# Fitting a helical minibinder to GreA

The surface this binder covers takes in one side of a helix, a largely nonpolar patch of strands, and several nearby loops. It belongs to transcription elongation factor GreA from Erysipelotrichaceae bacterium, and the 94-residue minibinder meets it with two helices. Every structure and binding change here is computed, not measured.

Target sequence: MENNKFALTEQGYKIYKDELQHLITEVRPQVLEDIATARAFGDLSENADYDAARNKQSEVESRIAQLEHILNNCFIEELATTADVVSLGNFVQLLRVEDQVKVTYRILGSAEARPLENIISNKSPLALAILGKKVGDVATVRAPKPYNVEILHISTEEIR

Starting binder: DDDDDDDDDDEEEELDRQLRRRYKMMLERKIEEIMMRLEYLQKRKNQVEEEKAKAKEEGDDEEEEEKEEEIKELDKIIGPLMFILAVIQEEYAQ

The predicted pose of the binder on its target:
């Protein structure tokens, strides 16, 4: 049964692949050295340092497994090359109707959503409301406190 | 009847849960960051409102106008942050 496939851009795939390679070639060996060093220094200090190094090892191995899971179960999505309607990959400037506040988001697949960079998942309530809309359309976002957004601008490149 | 089903789906489900947990932790950090920025900005806005009121009481029209412009600039930062916070909080609740 096929489920939980990860949609990635080519850039997103490269970012995850680079992170995985960094973890395997640089971080994992350093953690193993830290464990060996903690073992070599005696007594009470060794126990605390050893426990910390083993916890770091667990975190690193878990992250490696997560990245391998993403990369082994992904497909490269095709981004919109046009800006006629709000589509995957577009940058979209929105006006919240209620208070006239403007924000800009990019819509990508869920594996690449980055809230810190104003990149929302194509499955988020905001994205679901605006996908397929045109400039000038008003969409209702289905959140616990519903709100309305007007689409001001759609672009294939970052909006300034 | 001790025939346990060692299914690769269970390992993948655990990895999917780990990825979701990692994502929610990132949302939590961003929510905290934005809330701290908003608290600072709203406190600053309140201070400027008091300064504007004092300037008006003293008849200093130039200072009153300068404070009004500062309030407007603060609102230009606060508004988008509140919008972004609402979007992130909704995603976190899912």
């Amino acid at each position: 049964m096929e489920n939980n496939k990860f949609a990635l851009t080519e850039q997103g795939y490269k970012i995850y692949k680079d992170e995985l390679q960094h973890l395997i070639t640089e971080v994992r060996p350093q953690v193993l050295e830290d464990i060996a060093t903690a073992r070599a220094f005696g007594d009470l200090s060794e126990n605390a340092d050893y426990d910390a190094a083993r916890n770091k090892q667990s975190e690193v191995e878990s992250r490696i497994a997560q990245l391998e899971h993403i990369l082994n179960n992904c497909f490269i999505e095709e981004l919109a090359t046009t800006a006629d309607v709000v589509s995957l990959g577009n940058f979209v400037q929105l006006l919240r109707v209620e208070d006239q506040v403007k924000v800009t988001y990019r819509i990508l697949g869920s594996a690449e959503a980055r809230p810190l960079e104003n990149i929302i998942s194509n499955k988020s309530p905001l994205a679901l409301a605006i996908l397929g809309k045109k400039v000038g359309d008003v969409a209702t976002v289905r959140a616990p406190k519903p709100y309305n957004v007007e689409i001001l601008h759609i672009s294939t490149e970052e909006i300034r | 009847d001790d025939d346990d089903d060692d299914d690769d789906d269970d390992e993948e489900e655990e990895l999917d849960r780990q990825l979701r947990r990692r994502y929610k932790m990132m949302l939590e950090r961003k929510i905290e960051e934005i809330m701290m920025r908003l608290e600072y900005l709203q406190k600053r806005k309140n201070q400027v409102e008091e300064e504007k009121a004092k300037a008006k009481e003293e008849g200093d029209d130039e200072e009153e106008e300068e404070k009004e412009e500062e309030i407007k600039e603060l609102d230009k930062i606060i508004g988008p942050l509140m919008f972004i916070l609402a979007v992130i909080q909704e995603e976190y609740a899912q």

Each design is made from, and compared with, the best binder so far, called the template.

## Design 1

Problem: On binder helix 2, I84 grazes target V103, Y105 and N118, E90 rests on target P125, A143 and P144, and E91 just reaches target S121. Choose one label for I84→T, E90→G and E91→D together: beneficial, detrimental, or neutral.

Solution: Beneficial, by prediction, and this becomes the template. T84 hydrogen-bonds to target Y105 and D91 settles against target S124 and P125, while G90 keeps little contact. Binder F83 trades target Y147 for L94 and V149, and binder A93 meets target P144. The helix may seat better, but no single substitution can take the credit.

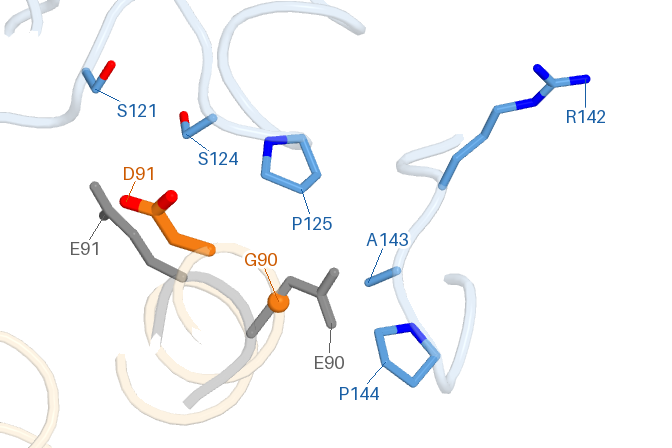
E90→G and E91→D near target S124, P125 and P144, with old side chains gray, new ones orange and target residues blue. Dashes in these pictures mark polar contacts in a single prediction; the text counts only contacts that most of the models share.

## Design 2

Problem: Binder L15, on helix 1, lies against A65, Q66 and H69 of the target helix. Is the predicted effect of L15→Y on affinity positive, negative, or null?

Solution: Negative, so the template stands. Tyrosine keeps only target H69; its ring probably fits this spot less well than leucine does.

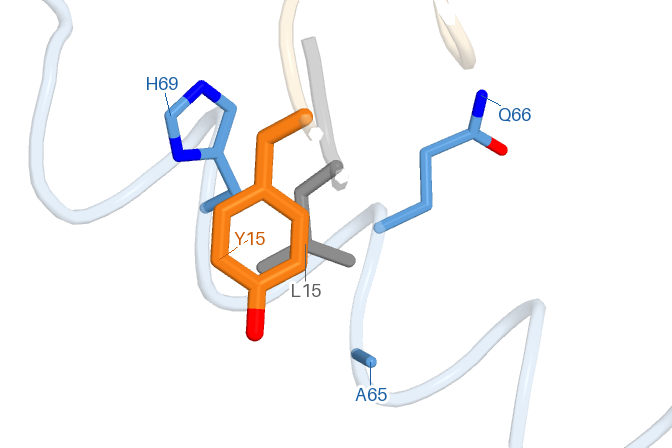
L15→Y beside target A65, Q66 and H69.

## Design 3

Problem: Binder F83, on helix 2, covers target strand residues L94, R96, V101, V103 and V149. Is the F83→L variant expected to bind less or more avidly than the template?

Solution: About equally avidly in the model, and F83 stays. Leucine retains target R96, V101 and V103, while binder I34 gains target L116. A smaller hydrophobic group apparently suffices.

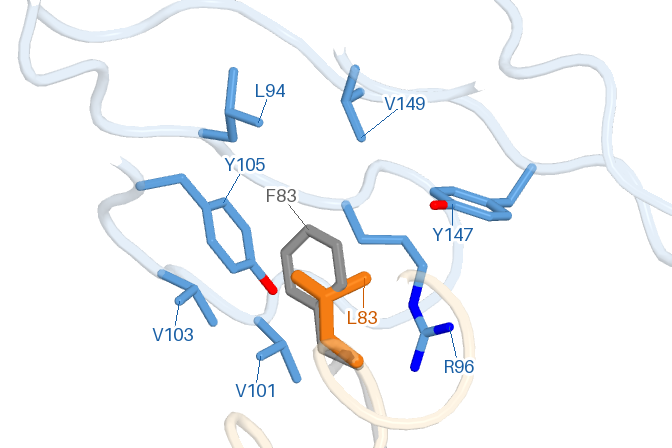
F83→L among target L94, R96, V101, V103 and V149.

## Design 4

Problem: Binder E12 touches target H69, binder L19 meets target F6, Q66 and I70, and binder V87 sits on target Y105 and L126. Choose one label for E12→G, L19→T and V87→I together: beneficial, detrimental, or neutral.

Solution: Detrimental, as modelled; none is kept. I87 preserves valine's contacts, but G12 and T19 only skim the target helix. Binder L15 and Q18 lose interactions with target Q66, and binder D16 loses its salt bridge to target K5. A loosened helix 1 is the likely cause.

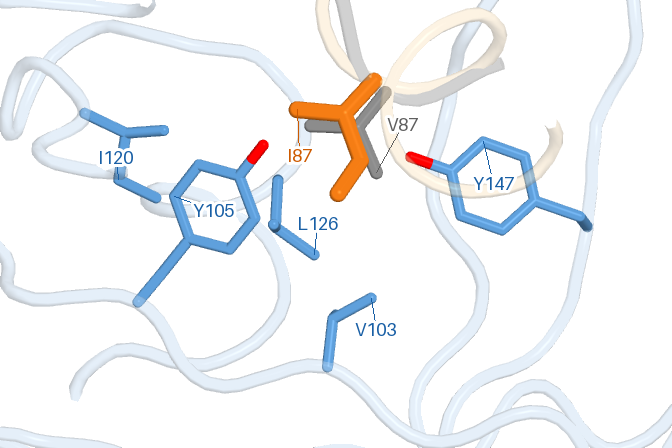
V87→I near target Y105 and L126.

## Design 5

Problem: Binder Q18 hydrogen-bonds to target S62 and Q66, binder E33 brushes target L116, and binder F83 covers the strand patch. Is the predicted effect of Q18→Y, E33→L and F83→T on affinity positive, negative, or null?

Solution: Strongly negative, and the template is unchanged. The model cannot place this binder reliably. Threonine may be too small and polar for the patch, or tyrosine may disrupt the hydrogen bonds; the three effects cannot be separated.

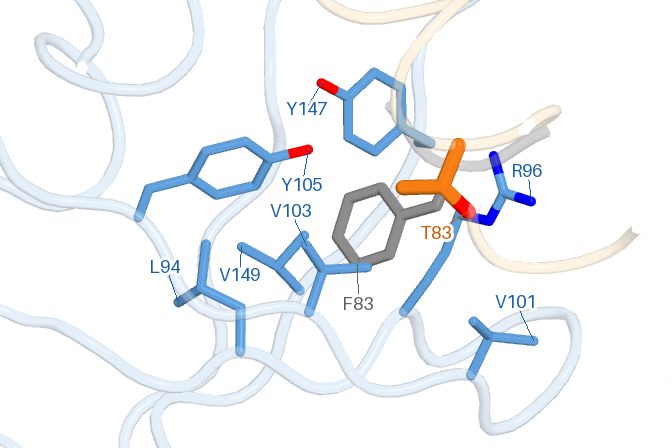
F83→T, laid onto the template's pose, with target L94, V103 and V149.

## Design 6

Problem: Binder E12, on helix 1, leans on target H69. Would you expect the E12→S variant to bind less or more avidly than the template?

Solution: About equally avidly, by prediction, so E12 remains. Serine hydrogen-bonds to target K5 instead, perhaps exchanging one modest contact for another.

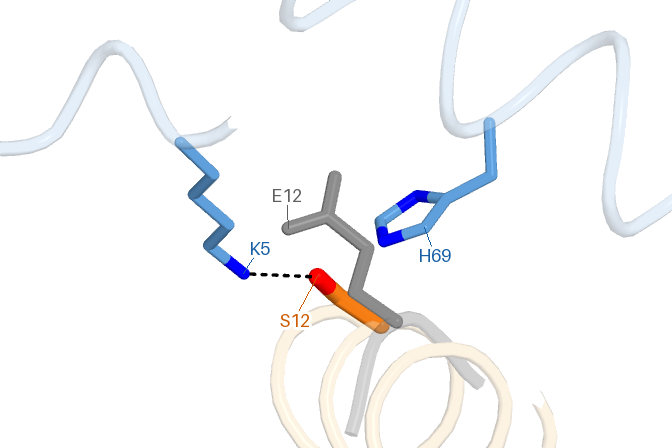
E12→S with target K5 and H69.

## Design 7

Problem: Binder D91 nestles against target S124 and P125. Choose one label for D91→S: beneficial, detrimental, or neutral.

Solution: Severely detrimental in the model, and not adopted. No dependable pose emerges. Target P125 begins a helix, where a negative charge is often favorable, so losing the carboxylate may be the cause.

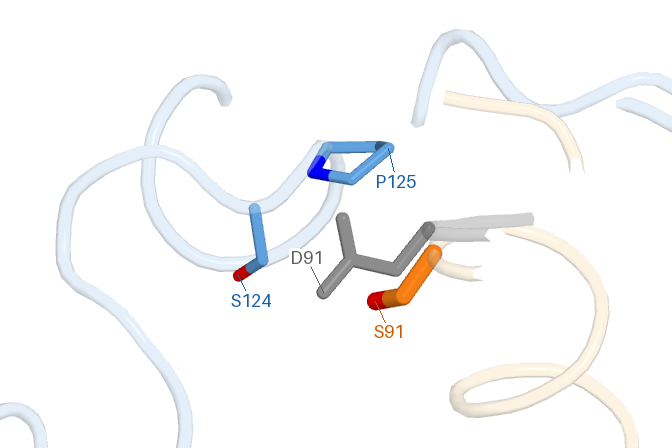
D91→S beside target S124 and P125.

## Design 8

Problem: With binder D91 still against target S124 and P125, is the predicted effect of D91→T on affinity positive, negative, or null?

Solution: Strongly negative; D91 stays. The binder's placement is again uncertain, suggesting that a small hydroxyl side chain cannot replace the acid.

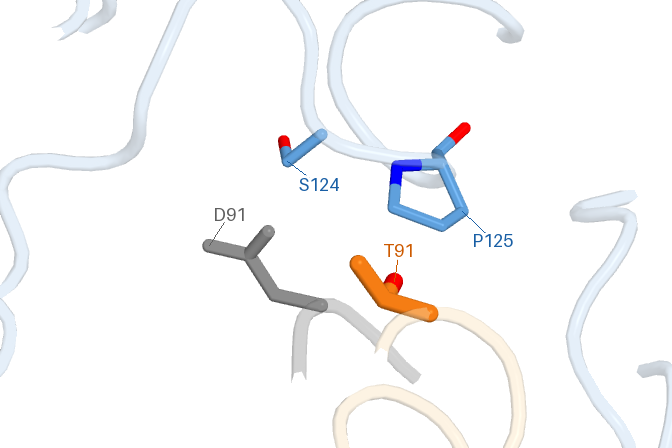
D91→T, laid onto the template's pose, with target S124 and P125.

## Design 9

Problem: Binder E28 and R44, on helix 1, make no lasting target contact, while binder F83 lies on the strands. Should the variant with E28→Q, R44→K and F83→L bind less or more avidly than the template?

Solution: About equally avidly, as computed; none is carried forward. Q28 and K44 stay out of the interface, L83 holds target R96, V101 and V103, and binder I34 gains target L116. This mirrors F83→L alone, so the other two seem to matter little.

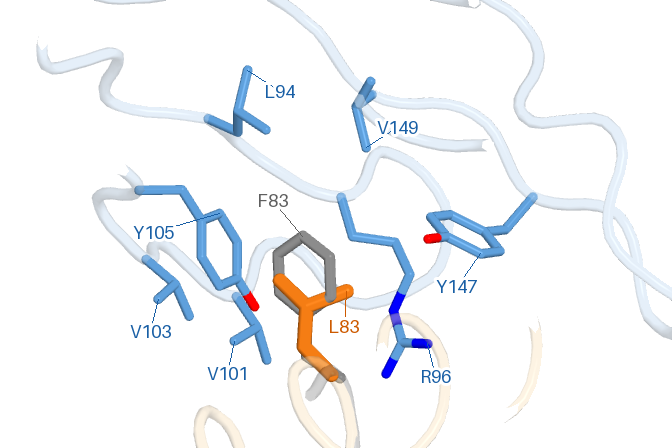
F83→L with target R96, V101 and V103.

## Design 10

Problem: Binder R22, on helix 1, presses against target R63, bringing two positive charges together. Choose one label for R22→Q: beneficial, detrimental, or neutral.

Solution: Roughly neutral, by prediction, so R22 remains. Glutamine removes the charge pairing and hydrogen-bonds to target Q66, but no longer lies against R63, and binder Q18 loses its packing with Q66. Gains and losses may cancel.

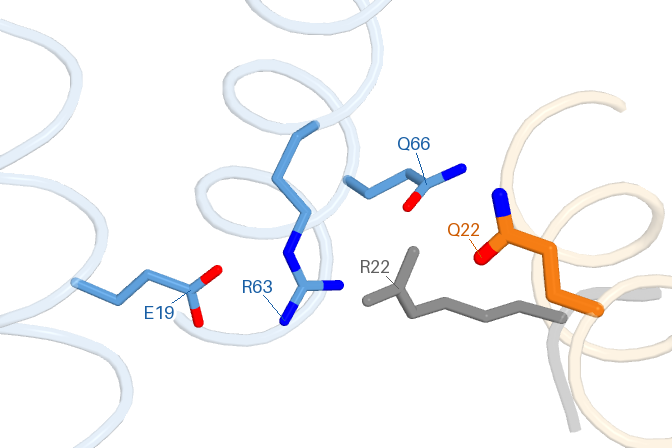
R22→Q near target R63 and Q66.

## Design 11

Problem: Binder L19 contacts target F6, Q66 and I70. On helix 2, A86 grazes target R96 and Y147, and I88 grazes target P115. Is the predicted effect of L19→A, A86→L and I88→A on affinity positive, negative, or null?

Solution: Negative, and the template stands. L86 meets target R96 and Y147, and binder K30 hydrogen-bonds to target N118 and the P115 backbone. Neither alanine keeps steady contact, however, and helix 1 loses the same interactions with target Q66 and K5 as in Design 4. Both designs shrink binder position 19, making it a suspect, though neither isolates it.

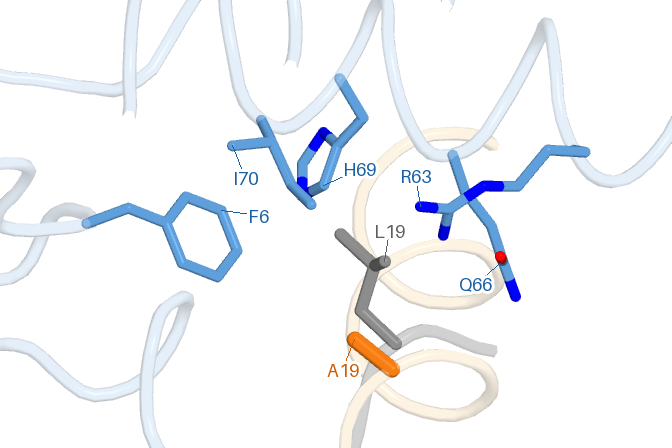
L19→A near target F6, Q66 and I70.

## Design 12

Problem: Binder L19 still sits against target F6, Q66 and I70. Can you tell whether the L19→W variant is predicted to bind less or more avidly than the template?

Solution: More avidly in the model, making it the new template. Tryptophan keeps target F6 and I70 and extends to S110 and A111. Binder R22 hydrogen-bonds to target S62, and binder E33 and I34 meet target L116, although binder L15 and Q18 give up some packing. The broad ring probably fills space that leucine leaves open.

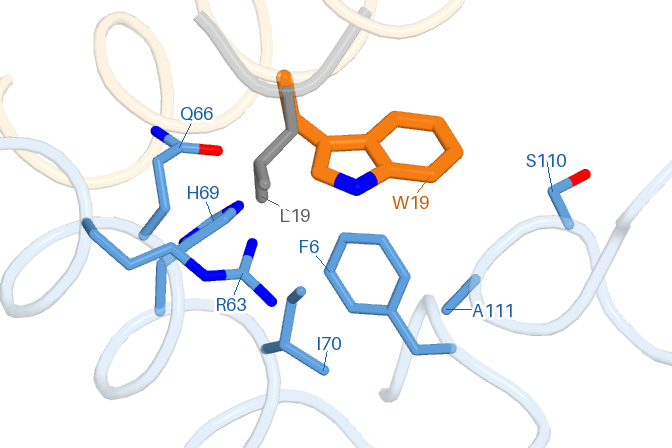
L19→W among target F6, I70, S110 and A111.

## Design 13

Problem: Binder F83 now spans target L94, R96, V101, V103, Y105 and V149. Choose one label for F83→L on this template: beneficial, detrimental, or neutral.

Solution: About neutral, as modelled; F83 is retained. Leucine lets go of target L94, Y105 and V149 but picks up Y147, apparently covering enough of the patch.

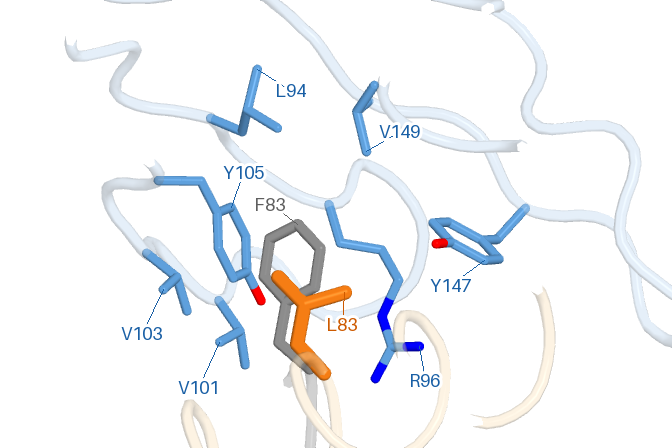
F83→L among target L94, V103, Y105 and Y147.

## Design 14

Problem: Binder E12 now hydrogen-bonds to target H69 and N73. Is the predicted effect of E12→S on affinity positive, negative, or null?

Solution: Essentially null, so E12 stays. Serine scarcely reaches H69. The lost bonds may be worth little because water can satisfy the same groups.

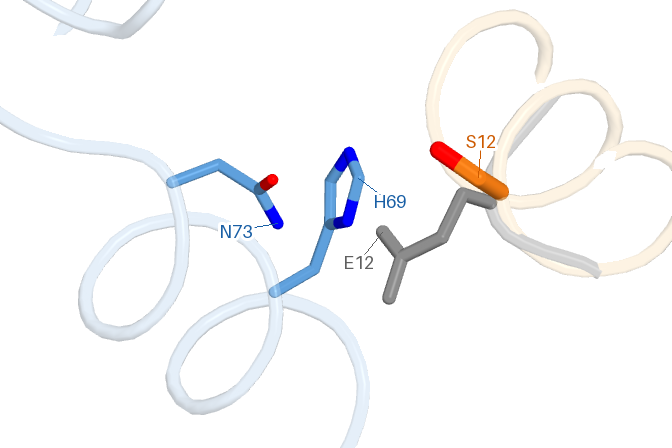
E12→S beside target H69 and N73.

## Design 15

Problem: Binder K30, on helix 1, rests on target loop residue L116. Would you expect the K30→N variant to bind less or more avidly than the template?

Solution: More avidly, by prediction, and it becomes the template. Asparagine also rests on L116, so the contacts do not explain the gain.

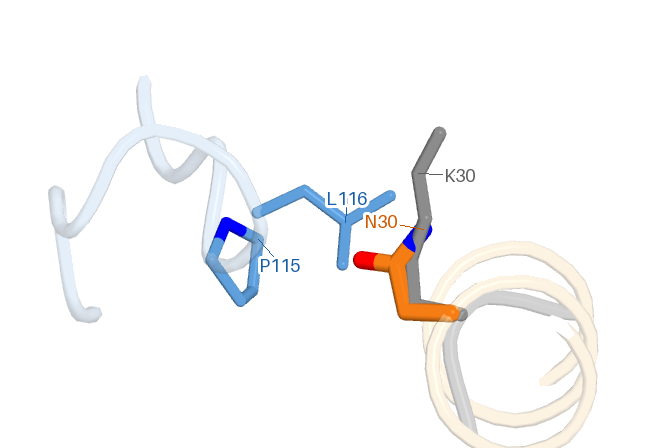
K30→N near target P115 and L116.

## Design 16

Problem: Binder V87, on helix 2, is tucked against target Y105 and L126. Choose one label for V87→K: beneficial, detrimental, or neutral.

Solution: Severely detrimental, as computed; V87 remains. The model finds no trustworthy arrangement, plausibly because burying a long, charged side chain against a nonpolar surface is costly.

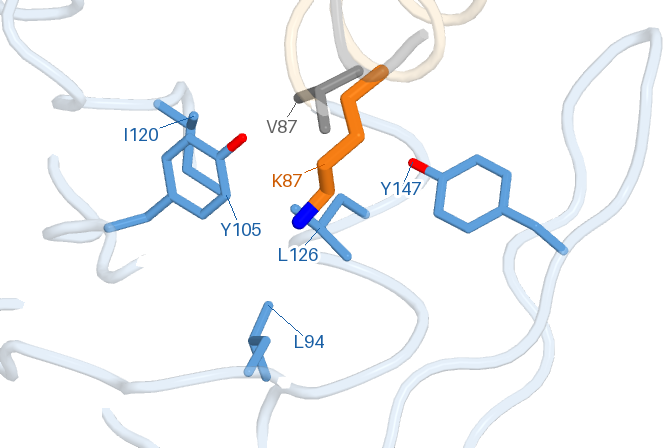
V87→K, laid onto the template's pose, with target Y105, I120 and L126.

## Design 17

Problem: In the template carrying N30, binder F83 still covers target L94, R96, V101, V103, Y105 and V149. Is the predicted effect of F83→L on affinity positive, negative, or null?

Solution: Close to null, leaving the template unchanged. Leucine contacts target R96, V101, V103 and Y147, again suggesting that the aromatic ring is dispensable.

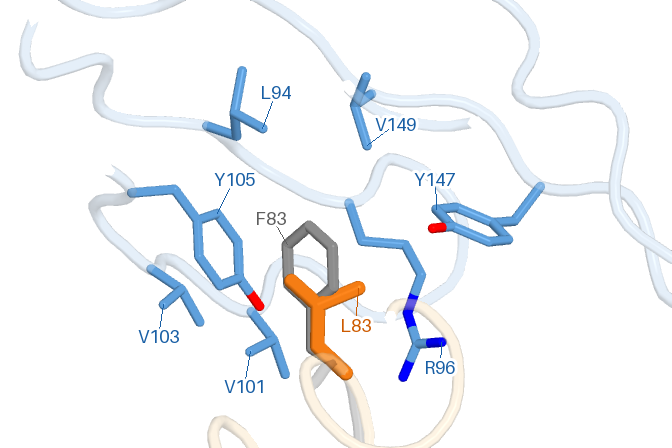
F83→L near target R96, V101, V103 and Y147.

## What GreA wants from a binder

The best binder is Design 15, which carries L19→W, K30→N, I84→T, E90→G and E91→D. It is predicted to bind far better than the start, with a confidently modelled interface.

Final binder: DDDDDDDDDDEEEELDRQWRRRYKMMLERNIEEIMMRLEYLQKRKNQVEEEKAKAKEEGDDEEEEEKEEEIKELDKIIGPLMFTLAVIQGDYAQ

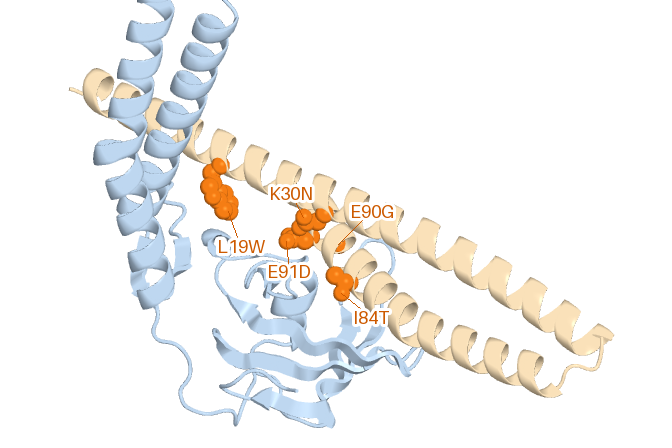
The final complex, with the target pale blue, the binder pale orange and side chains that differ from the start as orange spheres.

On binder helix 1, the predictions favor tryptophan at position 19, reaching target F6, I70, S110 and A111. They prefer leucine to tyrosine at 15 and, for unclear reasons, asparagine to lysine at 30. Serine at 12 and glutamine at 22 are tolerated.

On binder helix 2, they favor phenylalanine or leucine at 83 over the target strands, nonpolar valine at 87 against target Y105 and L126, and aspartate at 91 beside target S124 and P125. Binder T84, which hydrogen-bonds to target Y105, and binder G90 are supported only as a set with D91.

The predictions argue most clearly against lysine at binder position 87 and serine or threonine at 91. Small residues at 19 and threonine at 83 also look unfavorable, though they appear only alongside other substitutions.